# Editing a nanobody against a BrnT family toxin

Target, a BrnT family toxin from Methylobacterium terrae: MGENETTEWADLKNARNVEQRGIDFADLADAFDGRFALVAEDSRQPYGERRFNMLVELGGVLLSITFTPRPPRNRIISARLASRKERRTYHARQQSS

Starting nanobody: EVQLQASGGGLVQAGGSLRLSCAASGRISDRYVTAWFRQAPGKEREFVTAIIRIANLASYTDSVKGRFTISRDNAKNTVYLEMNSLKPEDTAVYYCATRRFGPWENAAVEPPYEYWGQGTQVTVSS

Computed backbone of the complex, before any changes:
């Protein structure tokens, strides 16, 4: 189990995410610092917990982060670059907000 | 249908701390966004912070980042605002408000809010 002040994660899930996508969950704490982000609940499956997808920009890169609340932290489940469709959604909502 | 009670205000010295509470009652089933606004004398009401309670995700206006922390206790239908390192410029009536959470909602947005509580006064003396 990895963690910092705002986030936590399963080490096996992080290792897979680094191997498959080159993104380390340990670098994602700033995603939860109150910056602009779009959030939607992921209810596609009965996960046994509430899961959310967040579109957030870190270091000039737009990411899609899947997380679940685990107060006082958020547990990161996966992270990847945003898709073309997600990028369009992000910029459209950023302009209209 | 939804009633919000803001409390915890008071007089405090600069550099001090206060904790505000926003307790909700009534039919709040899909009012998952709770925000704090403040209004100083002679000024317009301004956004301070919000939380998407079911996602435990907060946003803050720049002037309070690092000093204020919003949190929630969903079992008690209560949202808290921890205010640290208070400045005279933070003097205002603080209001809590709630609204619905929809898909792809902005965590740092100041949208129209549906229900508002009565304010609680915060006064920071130098």
């Amino acid at each position: 189990m990895g963690e910092n002040e705002t986030t936590e994660w399963a080490d096996l899930k992080n290792a897979r995410n680094v191997e498959q996508r080159g993104i380390d969950f340990a670098d994602l704490a700033d995603a939860f610092d109150g910056r602009f982000a779009l959030v939607a609940e992921d209810s596609r499956q009965p996960y046994g917990e509430r899961r959310f997808n967040m579109l957030v920009e870190l270091g000039g890169v737009l990411l899609s982060i899947t997380f679940t609340p685990r107060p006082p932290r958020n547990r990161i489940i996966s992270a990847r670059l945003a898709s073309r469709k997600e990028r369009r959604t992000y910029h459209a909502r950023q302009q209209s907000s | 249908e939804v009633q919000l009670q803001a409390s915890g205000g008071g007089l405090v010295q600069a550099g001090g701390s206060l904790r505000l509470s926003c307790a909700a009652s009534g039919r709040i089933s899909d009012r998952y966004v709770t925000a704090w606004f403040r209004q100083a004398p002679g000024k317009e009401r301004e956004f301070v912070t919000a939380i998407i309670r079911i996602a435990n995700l907060a946003s803050y206006t720049d002037s309070v980042k690092g000093r204020f922390t919003i949190s929630r206790d969903n079992a008690k239908n209560t949202v808290y605002l921890e205010m640290n390192s208070l400045k005279p410029e933070d003097t205002a009536v603080y209001y809590c408000a709630t609204r619905r959470f929809g898909p792809w909602e902005n965590a740092a947005v100041e949208p129209p809010y549906e229900y508002w509580g009565q304010g609680t006064q915060v006064t920071v003396s130098s």

The site spans target strands around Val39, Phe52 and Phe67, neighbouring loops, and helical residues including Phe32 and Arg93. Numbering is sequential along each chain, with no antibody scheme. All structures and outcomes here are computed, not measured.

Each mutant edits the reference, the best binder so far. That is initially the starting nanobody, whose placement on the target is uncertain.

## Trp104 to Ile

Problem: Trp104, in CDR3, has no reliable contacts yet. Does Ile affect binding?

Solution: It seems to: predicted binding weakens, so Trp stays. The placement remains uncertain, leaving no contacts to explain why.

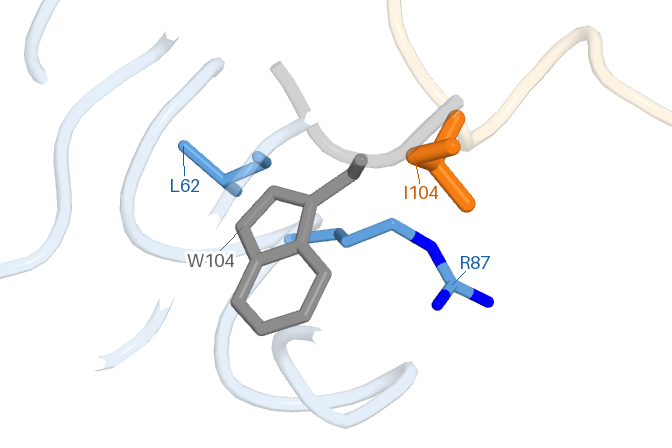
Trp104 to Ile near target Leu62 and Arg87, the old binder overlaid on the new pose (old side chain gray, new orange, target blue). Only one of the repeated predictions is pictured each time, with dashes for its possible hydrogen bonds; the text follows the consensus of the predictions, so the two can differ.

## Leu57 to Ile

Problem: Leu57, in CDR2, also lacks reliable contacts. With Ile, is binding up, down or flat?

Solution: Up, as modelled, and this mutant becomes the reference. Ile57 nestles against target Phe32, Val39 and Phe67, a hydrophobic patch that its branched shape probably suits.

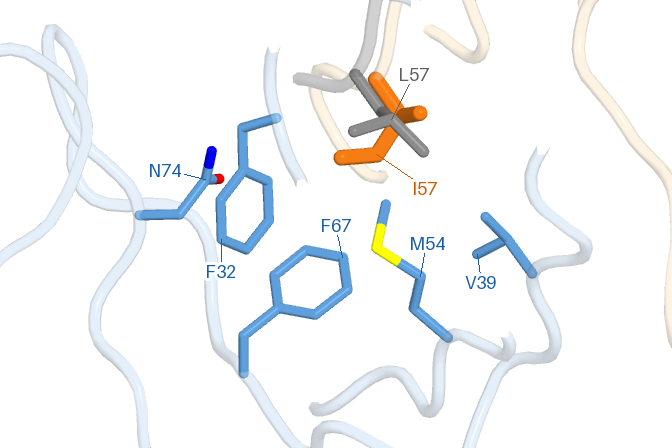
Leu57 to Ile, with target Phe32, Val39 and Phe67.

## Asn106 to Ser

Problem: Asn106, in CDR3, rests against target Phe36. With Ser, should we expect improvement?

Solution: Yes, improvement is expected, and Ser is kept. It touches the same ring, so contacts don't explain the gain.

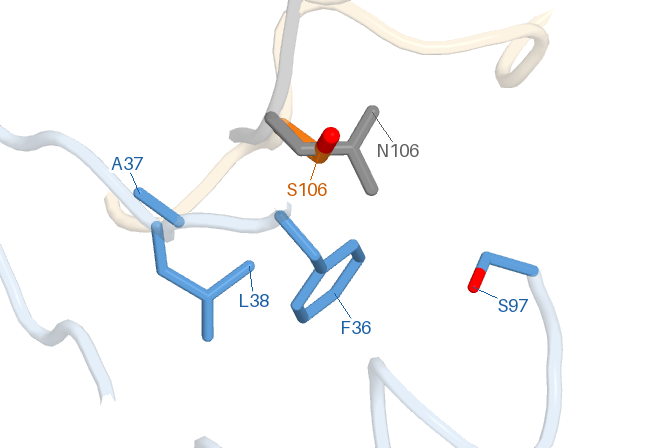
Asn106 to Ser beside target Phe36.

## Arg99 to Gly, Pro112 to Leu

Problem: Neither CDR3 residue consistently touches the target. Do these edits make a better binder?

Solution: Predictions say yes, and both are kept. Neither newcomer makes steady contact, suggesting an indirect effect. Binder Asn56 now meets target Pro69, and binder Lys65 forms a salt bridge with target Asp33, though near the like-charged Arg35. Binder Glu105 loses a backbone hydrogen bond to target Val39.

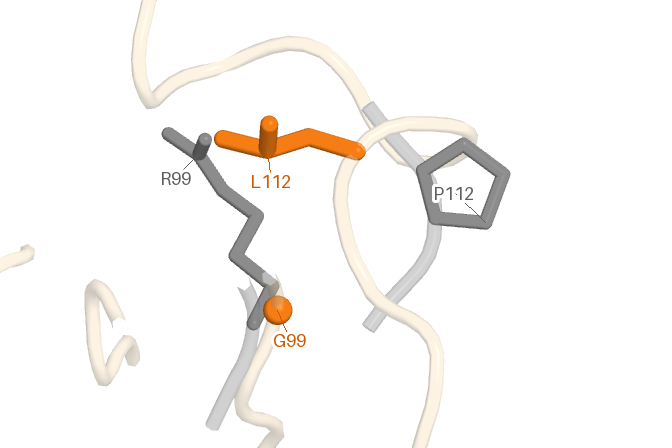
Arg99 to Gly and Pro112 to Leu, with no target residue close enough to draw.

## Ala55 to Asp, Asn56 to Val, Pro103 to Met

Problem: In CDR2, Ala55 touches target Phe52, while Asn56 touches target Pro69 and hydrogen-bonds to Asn74 and the Arg73 backbone. CDR3's Pro103 meets target Ala40. Do these edits affect binding?

Solution: They seem to: predicted binding weakens sharply, and all are dropped. No dependable pose remains. Charge beside a hydrophobic ring and the loss of Asn's amide are both plausible causes.

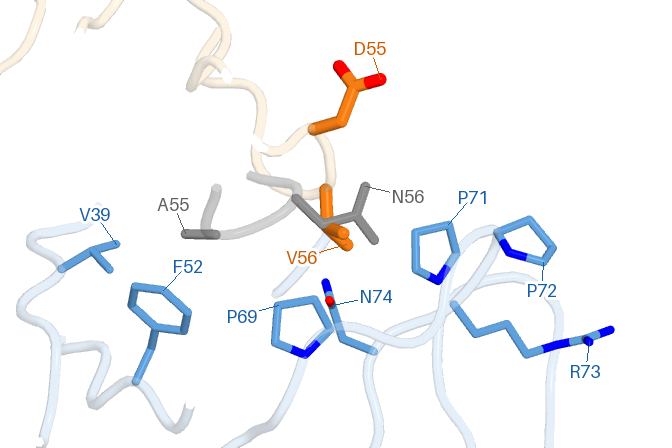
Ala55 to Asp and Asn56 to Val, overlaid on the earlier pose near target Phe52 and Asn74.

## Ile54 to Val, Asn56 to Arg, Pro103 to Ala

Problem: CDR2's Ile54 lies against target Arg50 and Phe52, Asn56 bonds to target Arg73 and Asn74, and Pro103 touches target Ala40. Is binding up, down or flat after these edits?

Solution: Far down in the prediction, so the reference stands. The pose becomes uncertain. Arg may be too long to reproduce Asn's bonds, but no edit is isolated.

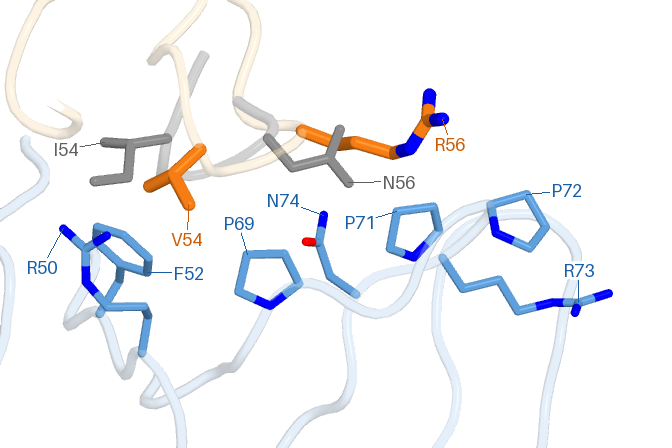
Ile54 to Val and Asn56 to Arg, with target Arg50, Phe52 and Asn74.

## Ala58 to Ser

Problem: Ala58, in CDR2, grazes target Gly34. Should we expect Ser to improve the binder?

Solution: Yes, improvement is expected, and Ser is carried forward. Its contact is equally faint, leaving the gain unexplained.

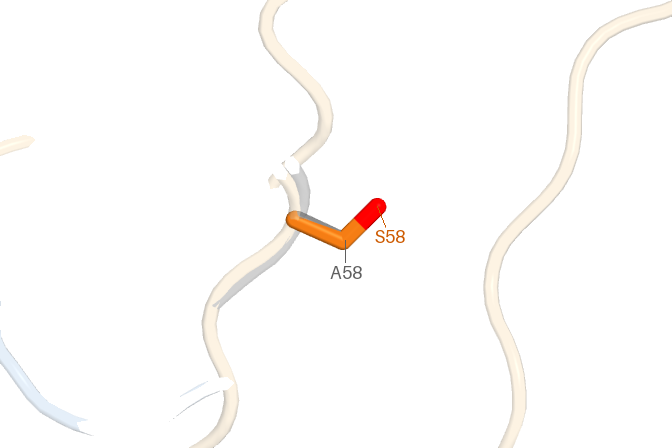
Ala58 to Ser, with no target residue near enough to show.

## Ala55 to Gly

Problem: Ala55's methyl group touches target Phe52. Does Gly make a better binder?

Solution: No, a far worse one by prediction, with no trustworthy pose. Ala stays. Removing the methyl probably costs packing and loosens the loop.

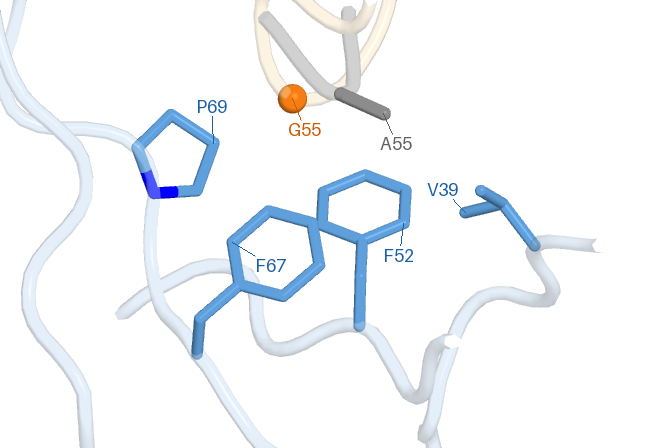
Ala55 to Gly, overlaid on the earlier pose near target Phe52.

## Arg31 to Trp

Problem: Arg31, in CDR1, forms a salt bridge with target Glu41, close to the like-charged Arg50. Does Trp affect binding?

Solution: It seems to: modelled binding weakens greatly, and Arg stays. Trp touches Glu41 but cannot pair with its charge. Binder Asn56 also loses its bond to target Arg73, so the bulk may disturb CDR2.

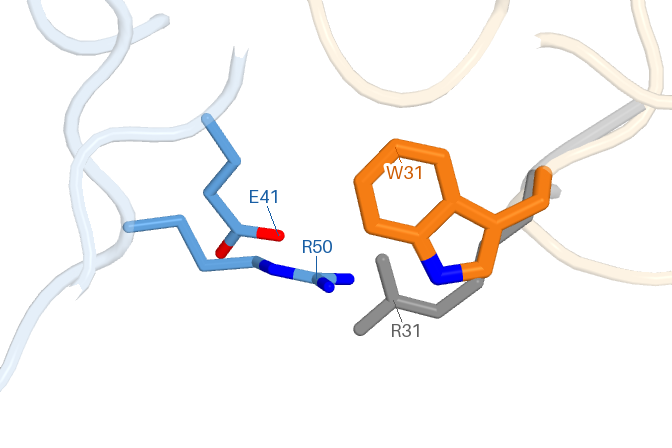
Arg31 to Trp, with target Glu41 and Arg50.

## Arg31 to Asn, Ser58 to Tyr, Ala108 to Tyr

Problem: Arg31 pairs with target Glu41, while Ser58 and CDR3's Ala108 only brush target Gly34 and Ser97, respectively. After these edits, is binding up, down or flat?

Solution: Predicted to be far down, so none is kept. Tyr108 bonds to the target's Gly34 backbone and meets Arg35 and Phe36. However, Asn31 has no steady partner, Tyr58 adds little, and binder Tyr60 and Pro103 lose contact with target Gly34 and Ala40. The added bulk may displace existing contacts.

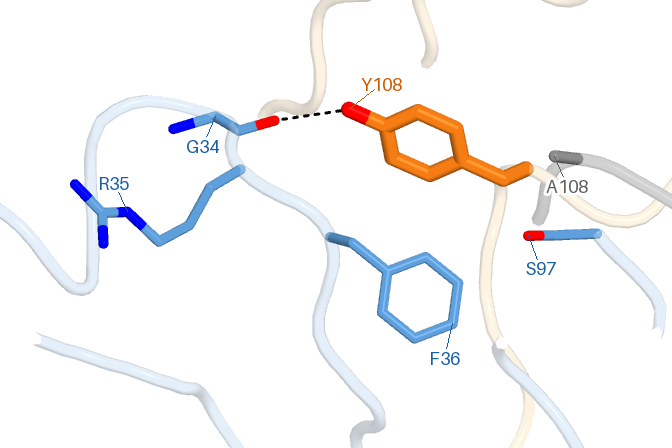
Ala108 to Tyr, with target Gly34, Arg35 and Phe36.

## Ala55 to Val, Asn56 to Thr, Pro103 to Asn

Problem: These binder residues touch target Phe52, the Pro69 to Asn74 stretch, and Ala40, respectively. Should we expect the edits to help?

Solution: No, expect a steep decline and an unreliable pose. The reference stands. Branched side chains may crowd CDR2, though the Pro103 edit could also contribute.

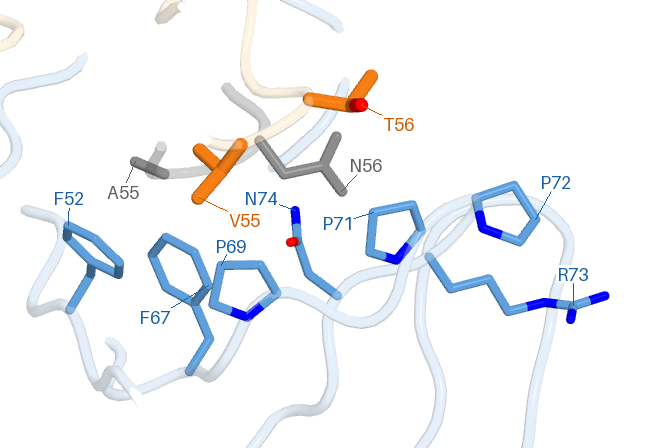
Ala55 to Val and Asn56 to Thr, overlaid on the earlier pose near target Phe52 and Asn74.

## Arg31 to Ser

Problem: Arg31 reaches target Glu41. Does the short, neutral Ser make a better binder?

Solution: No, a worse one as computed, so Arg remains. Ser makes no steady contact, suggesting the salt bridge helps this reference.

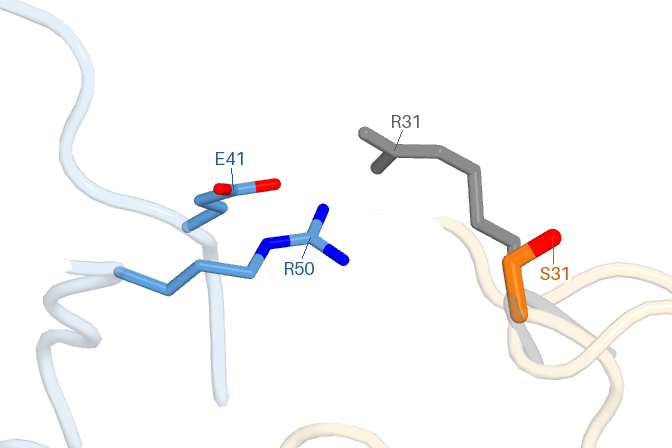
Arg31 to Ser, with target Glu41 and Arg50.

## Ala55 to His

Problem: Ala55 sits against target Phe52. Does His affect binding?

Solution: It seems to: predicted binding weakens severely and the pose becomes doubtful. Ala is retained. Since Gly also fares badly, this spot probably fits a methyl and little more.

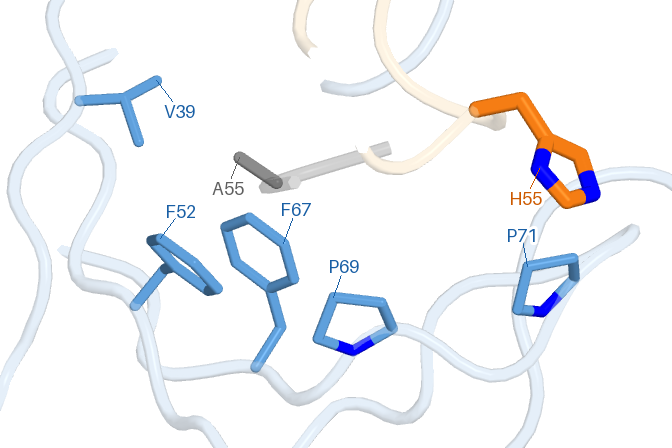
Ala55 to His, overlaid on the earlier pose near target Phe52 and Phe67.

## Ile57 to Tyr

Problem: Ile57 contacts target Phe32, Val39 and Phe67. With Tyr, is binding up, down or flat?

Solution: Down, as modelled, so Ile stays. Tyr hydrogen-bonds to the backbone of target Arg35 and Ala37 and touches Ala37, Val39 and Met54, but leaves both phenylalanines. The polar gains apparently cannot replace that hydrophobic fit.

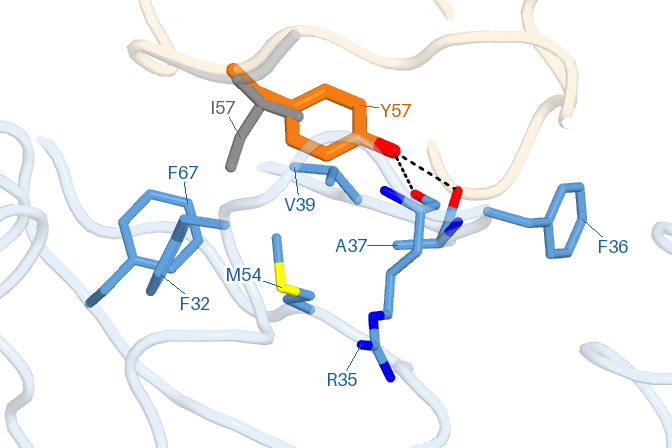
Ile57 to Tyr, with target Phe32, Ala37, Val39 and Phe67.

## Arg31 to Asp, Trp104 to Tyr, Ser106 to Asn

Problem: Arg31 pairs with target Glu41. Trp104 covers target Leu38, Val39, Ala40, Asn53 and Leu55, its backbone bonding to Val39 and Arg93. Ser106 skims target Phe36, Leu38, Arg93 and Ser97. Should we expect these edits to help?

Solution: Yes, improvement is expected, and this mutant becomes the reference. Tyr104 keeps the backbone bonds and most of the packing, adding contact with target Thr89 and a hydrogen bond to Asn53. Asn106 meets target Phe36 and Arg93, bonding to the latter's backbone. Binder Glu105 gains a salt bridge with Arg93, and binder Val109 reaches target Ser96. Together these may outweigh losing the Glu41 pairing (Asp31 has no steady partner) and Pro103's contact. No single edit can be credited.

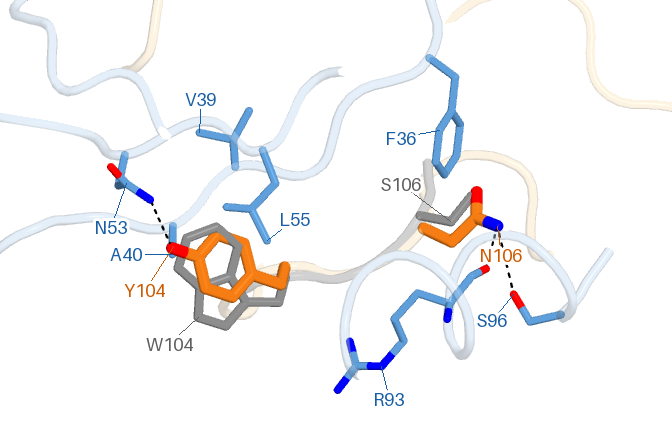
Trp104 to Tyr and Ser106 to Asn, with target Phe36, Asn53 and Arg93.

## Ile57 to Phe, Phe101 to Val, Tyr104 to Leu

Problem: Ile57 occupies the hydrophobic patch, CDR3's Phe101 touches target Val39, and Tyr104 spans target Leu38 to Ala40 and bonds to Asn53. Do these edits make a better binder?

Solution: No, a far worse one by prediction, without a credible pose. All are dropped. Crowding at 57 or losing either CDR3 ring could be responsible.

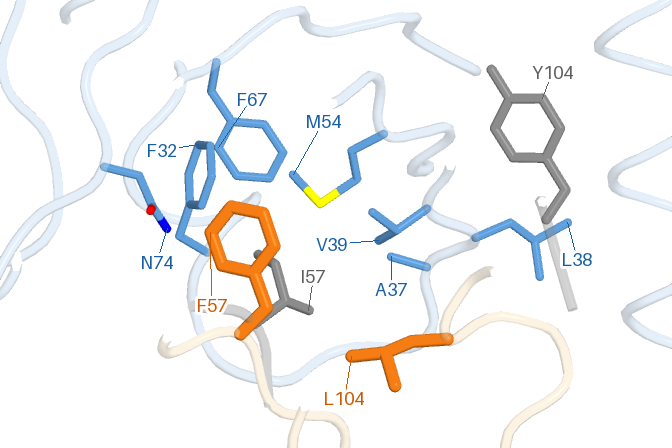
Ile57 to Phe and Tyr104 to Leu, overlaid on the earlier pose near target Phe32, Leu38 and Val39.

## What this target wants

The best design: EVQLQASGGGLVQAGGSLRLSCAASGRISDDYVTAWFRQAPGKEREFVTAIIRIANISSYTDSVKGRFTISRDNAKNTVYLEMNSLKPEDTAVYYCATGRFGPYENAAVEPLYEYWGQGTQVTVSS

It carries Asp31, Ile57, Ser58, Gly99, Tyr104 and Leu112, with Asn106 restored. Its modelled interface is confident, and its predicted binding is far better than the start's.

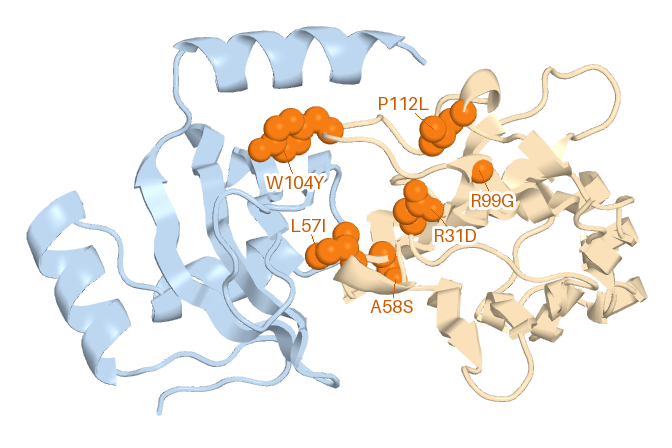
The final complex, target pale blue and binder pale orange, with changed side chains as orange spheres.

In CDR2, the predictions favor Ile54 and a small Ala55 against target Phe52, Asn56's amide at target Arg73 and Asn74, and Ile57 against target Phe32, Val39 and Phe67. In CDR3, they favor aromatics at 101 and 104 around target Val39, with acidic Glu105 and polar Asn106 engaging target Arg93. Framework Tyr60 and Lys65 add bonds to target Gly34 and Asp33. Support for Ile54, Asn56 and Phe101 comes only from combined edits.

The predictions disfavor shrinking or enlarging Ala55, rings at 57, aliphatic residues at 104, and Trp at 31. Giving up Arg31's salt bridge appears tolerable only alongside gains elsewhere.